# Reshaping a minibinder against the transporter PnuC

The surface this binder covered on PnuC, a nicotinamide riboside transporter from Chitinophagaceae, was mostly helical and hydrophobic, with a loop and a few charged side chains at its margins. Across it lay the three helices of our 68-residue minibinder.

Here is the target: MEELIHRFMEGLRATTLPEGIAVLTGIASVYFSRSANILVYPFGVISTAIYVYISFAGGLYAEGGLNVYYVVMNIIGWYMWLQKDTTGEKVLKITVSNRRDWQQQLLFFGGMWLLLYEILARFTNSTVPVEDALASAAAYTGMLLMNRKKVENWLWWSITNIVSIPLYFIKGYVFTSVQFMVFLTLAISGWITWYRTWKREKEMA

And here is the starting design: EKEDDREAFLSFFSGKSAEEILSALASLIAVIKEALEDGDDEESDEAIIEALIPLFKAMFRAMVEYAQ

Every structure was computed, and every verdict on binding was a prediction from the modelled interface, not a measurement. Each round began from the best design so far, which I'll call the incumbent.

## Ile32Thr

Here's what Ile32Thr did to this binder: it left predicted affinity about unchanged. On helix 2, isoleucine had rested against target Ile188 and Trp191, whereas the smaller threonine only grazed Ile188 and Ile192. Binder Leu28 also lost target Ile188. Those contacts seemed dispensable, but without a gain, the starting design stayed.

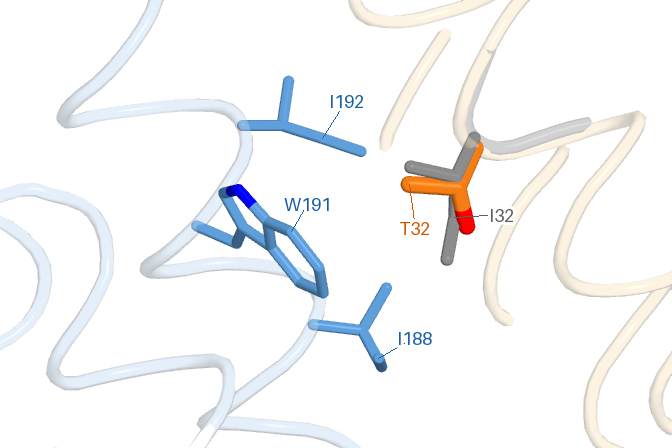
Ile32Thr, with the old side chain gray, the new one orange, and target Ile188, Trp191 and Ile192 blue. The close-ups each come from a single predicted structure, whose polar contacts are dashed; the text goes by what most predictions agree on, which may be fewer bonds.

## Phe60Tyr

The Phe60Tyr variant's modelled grip was no tighter or looser than before. On helix 3, phenylalanine had only brushed target Leu4, while tyrosine settled against Met1 and Leu4. Meanwhile, binder Met63 lost target Leu4 and binder Leu28 lost target Ile188, perhaps cancelling the benefit. Phenylalanine stayed.

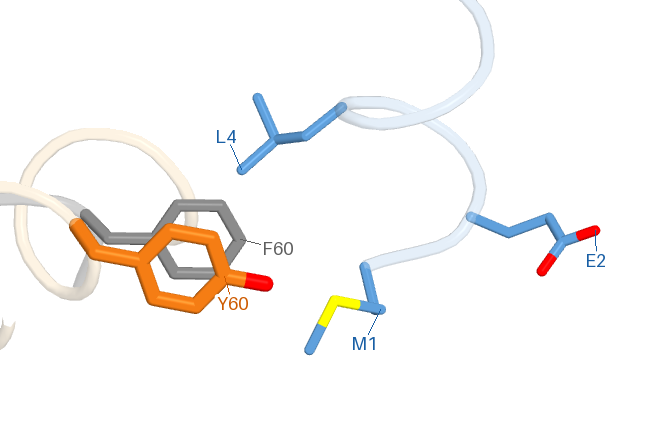
Phe60Tyr beside target Met1, Glu2 and Leu4.

## Leu25Ile

By the model's reckoning, Leu25Ile bound about as well as the incumbent, and it was not kept. Moving the branch of this helix 2 side chain ended a faint contact with target Ile162. Elsewhere, binder Arg6 nestled against target Glu131 and binder Leu52 reached target Leu184, to no evident advantage.

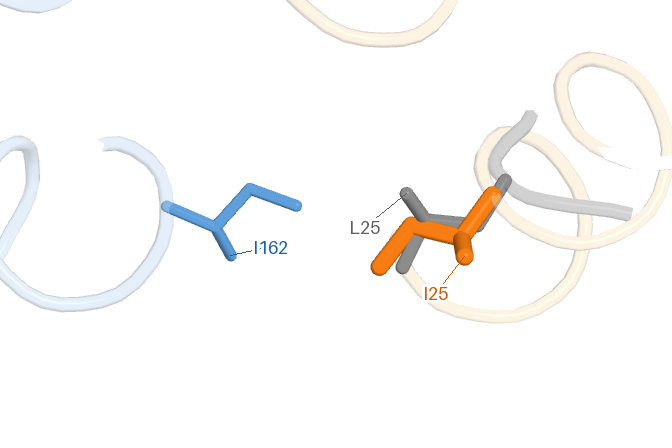
Leu25Ile beside target Ile162.

## Phe13Leu and Phe56Leu

Together, Phe13Leu and Phe56Leu lowered predicted affinity and were dropped. Binder Phe13, on helix 1, had covered target Pro166, and binder Phe56, on helix 3, had covered target Met181 and Leu184. The variant could not be placed reliably, so its contacts were unknown. Leucine may have filled these spaces less well than a broad ring, but neither substitution was tested alone.

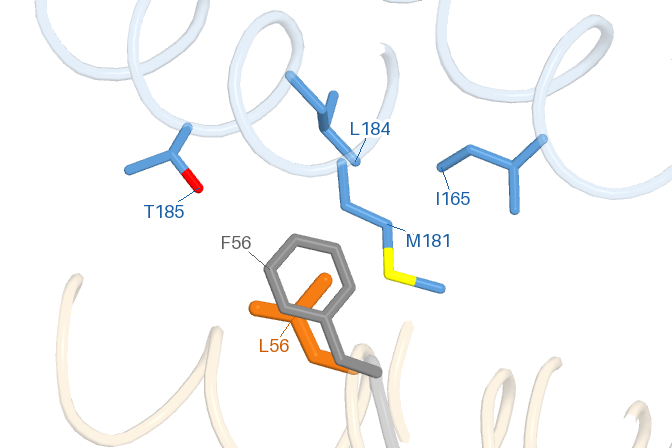
Phe56Leu among target Ile165, Met181, Leu184 and Thr185.

## Lys2Tyr and Phe13Lys

With Lys2Tyr and Phe13Lys, the computed grip was looser, and the incumbent stood. These helix 1 positions had touched target Thr127 and Pro166, respectively, and no trustworthy arrangement emerged for their replacements. A charge facing nonpolar proline was a plausible cost, although the tyrosine could have contributed.

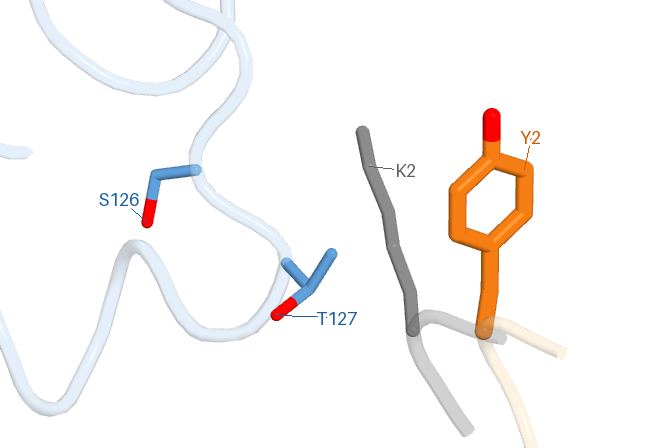
Lys2Tyr beside target Ser126 and Thr127.

## Ser44Asp and Leu52Gln

The model rated Ser44Asp with Leu52Gln about level with the incumbent. On helix 3, aspartate replaced serine's hydrogen bond to target Arg196 with a salt bridge. Glutamine kept leucine's contact with target Thr185, hydrogen-bonded to it and reached Ile188. However, binder Asp38 lost its backbone hydrogen bond to target Arg196. That loss, and the cost of stripping water from polar groups, may have offset the gains. Neither substitution was kept.

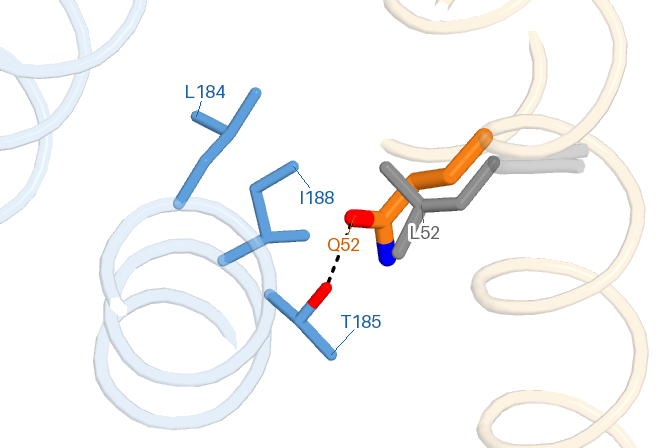
Leu52Gln among target Leu184, Thr185 and Ile188.

## Ala18Gly

Here's what Ala18Gly did: it raised predicted affinity, giving us a new incumbent. Neither residue at this helix 2 position made lasting contact with the target. Elsewhere, binder Asp41 leaned onto target Arg196 and binder Phe60 onto target Met1. Glycine's flexibility might have let the helices settle differently, but local contacts offered no explanation.

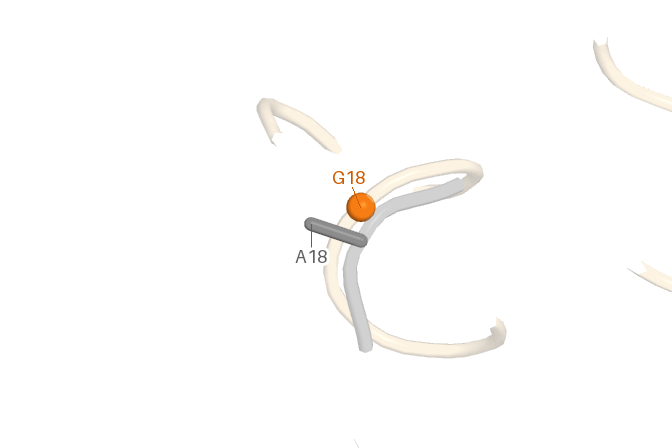
Ala18Gly, with no target residue near enough to draw.

## Phe12Tyr and Phe60Tyr

Combining Phe12Tyr and Phe60Tyr loosened the expected grip, and both were discarded. Binder Phe12, on helix 1, had lain against target Pro166, Phe169 and Ile170, and binder Phe60 against target Met1 and Leu4. The new complex was too uncertain to read. Since Phe60Tyr alone had been neutral in the starting design, suspicion fell on the hydroxyl at position 12, facing a nonpolar patch.

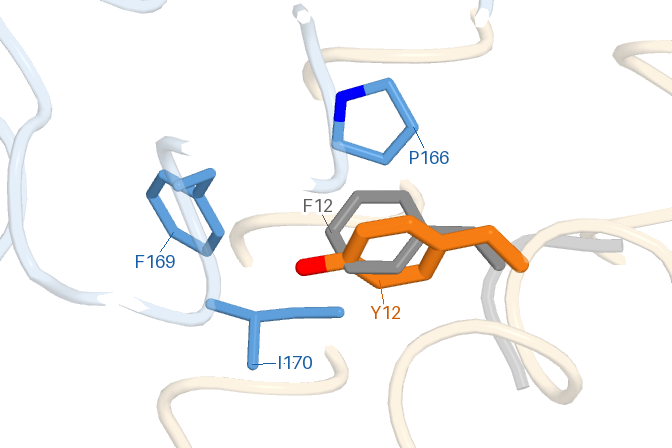
Phe12Tyr among target Pro166, Phe169 and Ile170.

## Asp40Ser

By the model's reckoning, Asp40Ser was as good a binder as the incumbent, which remained. Both loop residues made a backbone hydrogen bond with target Arg196, which probably explained why the side chain mattered little. Neighbouring binder Asp41 lost its close packing with that arginine at no apparent cost.

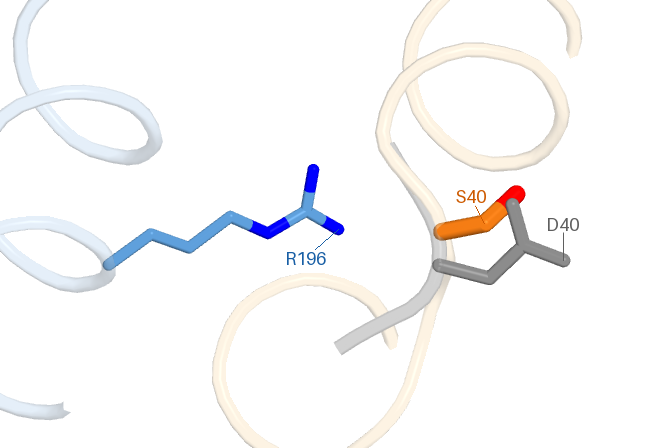
Asp40Ser beside target Arg196.

## Leu36Ile and Phe60Trp

Leu36Ile with Phe60Trp left predicted affinity essentially unchanged. On helix 2, leucine had spanned target Trp191, Ile192 and Tyr195, while isoleucine held only Tyr195. Tryptophan, though larger, met the same target Met1 and Leu4 as phenylalanine, and binder Asp41 again eased off target Arg196. Opposing effects could have been hidden in the pair, which was set aside.

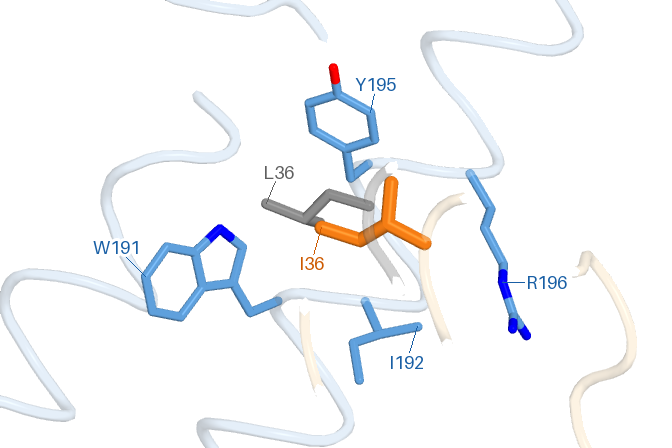
Leu36Ile among target Trp191, Ile192, Tyr195 and Arg196.

## Met59Phe

The Met59Phe variant's modelled grip was tighter, and it became the incumbent. On helix 3, methionine had touched target Ile165, while phenylalanine covered both Ile165 and Pro166. A rigid ring plausibly suited this nonpolar surface, since aromatic faces sit well against proline. Binder Phe60 also shifted from target Met1 and Leu4 to Met181.

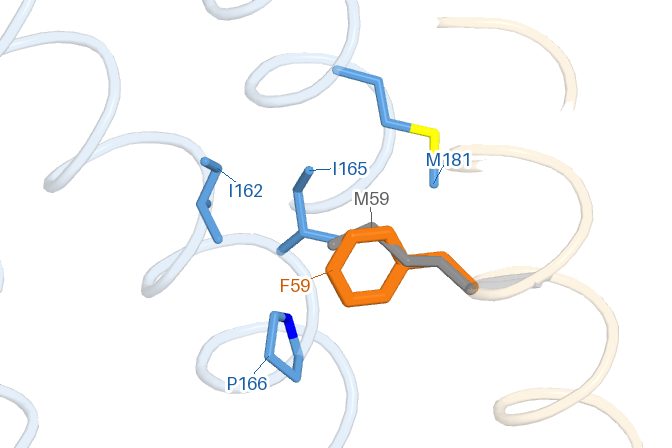
Met59Phe among target Ile162, Ile165, Pro166 and Met181.

## Asp40Glu

The model judged Asp40Glu about equal to the incumbent, so aspartate stayed. In this incumbent, the loop aspartate only skimmed target Arg196, and glutamate restored the backbone hydrogen bond. As with serine, the choice of side chain seemed unimportant.

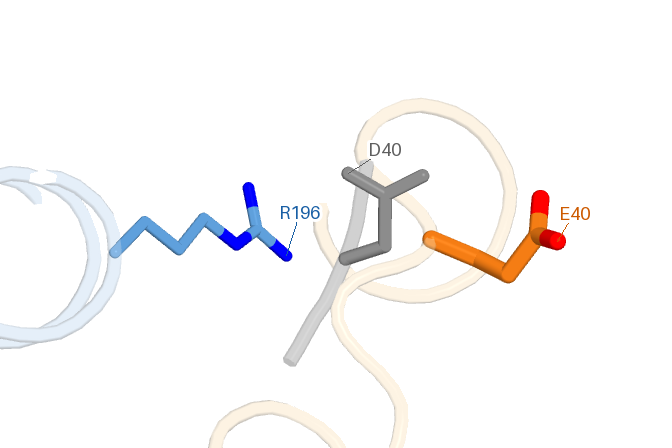
Asp40Glu beside target Arg196.

## Ile32Thr and Ala67Leu

Here's what Ile32Thr and Ala67Leu did together: they raised predicted affinity, and both were carried forward. Threonine again reduced the packing against target Ile188 and Trp191 to glancing contact. Near the end of helix 3, alanine had scarcely reached target Glu3, whereas leucine engaged Glu3, Leu4, Arg7 and Phe169. Target Leu4 also exchanged binder Val64 for Phe60. Leucine's reach was the likelier cause, given threonine's earlier neutrality, but it was never tested alone.

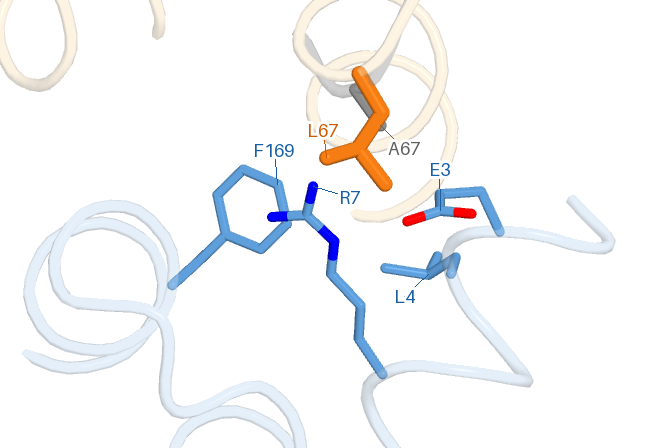
Ala67Leu among target Glu3, Leu4, Arg7 and Phe169.

## Phe12Met

The Phe12Met variant's computed grip was looser, so phenylalanine stayed. Both side chains touched target Pro166 and Phe169, and binder Arg6 even gained target Val130, so the contacts did not explain the loss. Taken with the tyrosine variant, it suggested a preference for a rigid, wholly nonpolar ring.

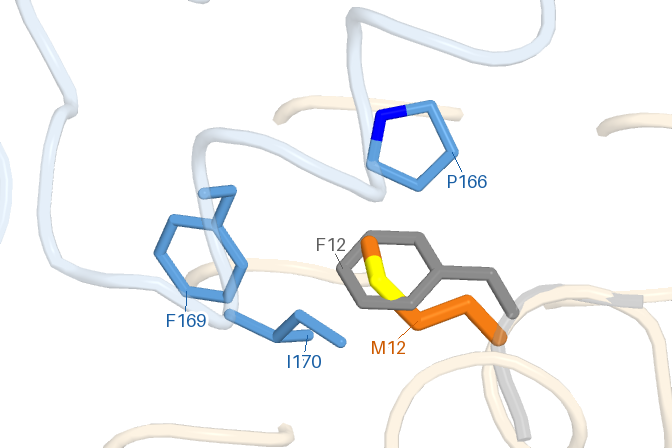
Phe12Met among target Pro166, Phe169 and Ile170.

## Leu55Gln

By the model's reckoning, Leu55Gln was a far weaker binder than the incumbent, and it was rejected. On helix 3, leucine had only grazed target Leu184, and glutamine made no stable contact. Binder Leu52 and Phe56 both lost target Leu184, although binder Met63, Val64 and Tyr66 gained contacts elsewhere. Perhaps leucine supported the binder's own hydrophobic packing, positioning its neighbours as a polar amide could not.

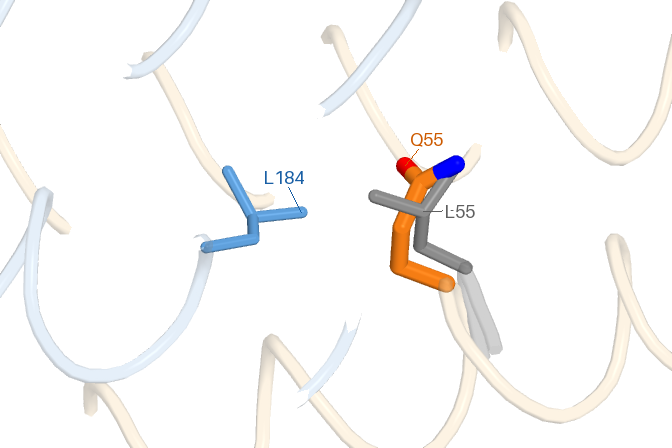
Leu55Gln beside target Leu184.

## Leu36Met and Tyr66Gln

Leu36Met with Tyr66Gln raised predicted affinity, and both joined the incumbent. Methionine kept leucine's partners, target Trp191, Ile192 and Tyr195, while glutamine on helix 3 kept tyrosine's contact with target Phe169. Binder Leu28 gained target Ile188 and binder Thr32 gained target Ile192, though binder Leu67 lost target Arg7. Flexible methionine may have seated helix 2 better, but the credit belonged to the pair.

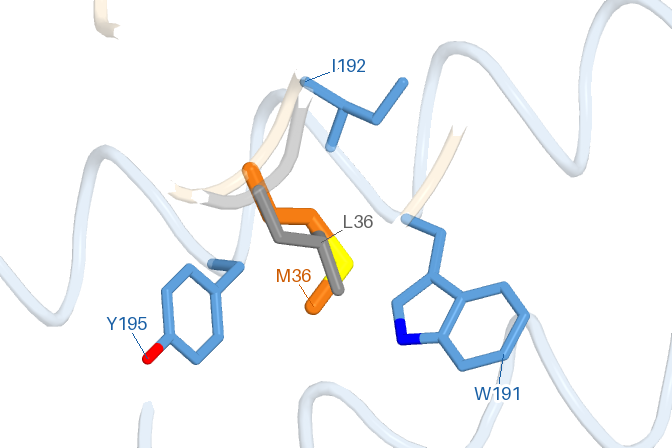
Leu36Met among target Trp191, Ile192 and Tyr195.

## What the predictions favored

That variant was the best overall, predicted to bind far better than the start. It carried Ala18Gly, Ile32Thr, Leu36Met, Met59Phe, Tyr66Gln and Ala67Leu, and its interface was modelled with confidence.

Here is its sequence: EKEDDREAFLSFFSGKSGEEILSALASLIAVTKEAMEDGDDEESDEAIIEALIPLFKAFFRAMVEQLQ

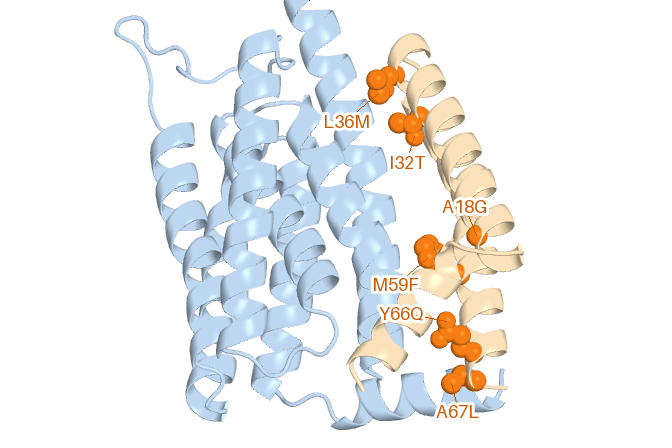
The final complex, with the target pale blue, the binder pale orange and side chains that differ from the start as orange spheres.

So what did this target want? The predictions favored nonpolar rings around target Pro166, supplied by binder Phe9, Phe12, Phe13 and Phe59. Binder Ile48, Leu52, Phe56 and Phe60 covered the largely hydrophobic stretch from target Val178 to Ile192. Each as part of a pair, binder Leu67 was favored near target Leu4 and Phe169, and binder Met36 near target Trp191 and Tyr195. Glycine at binder position 18 seemed to help indirectly.

Polar partners held the edges: binder Asp5 met target Thr127, binder Arg6 met target Glu131, and binder Asp41 and Ser44 met target Arg196. Further polar substitutions around that arginine brought no predicted gain, while binder positions 32 and 66 accommodated threonine and glutamine.

The predictions argued against replacing binder Phe12 and, less certainly because they changed only in pairs, Phe13 or Phe56. Above all, they favored keeping leucine over polar glutamine at binder position 55, even though it hardly touched the target.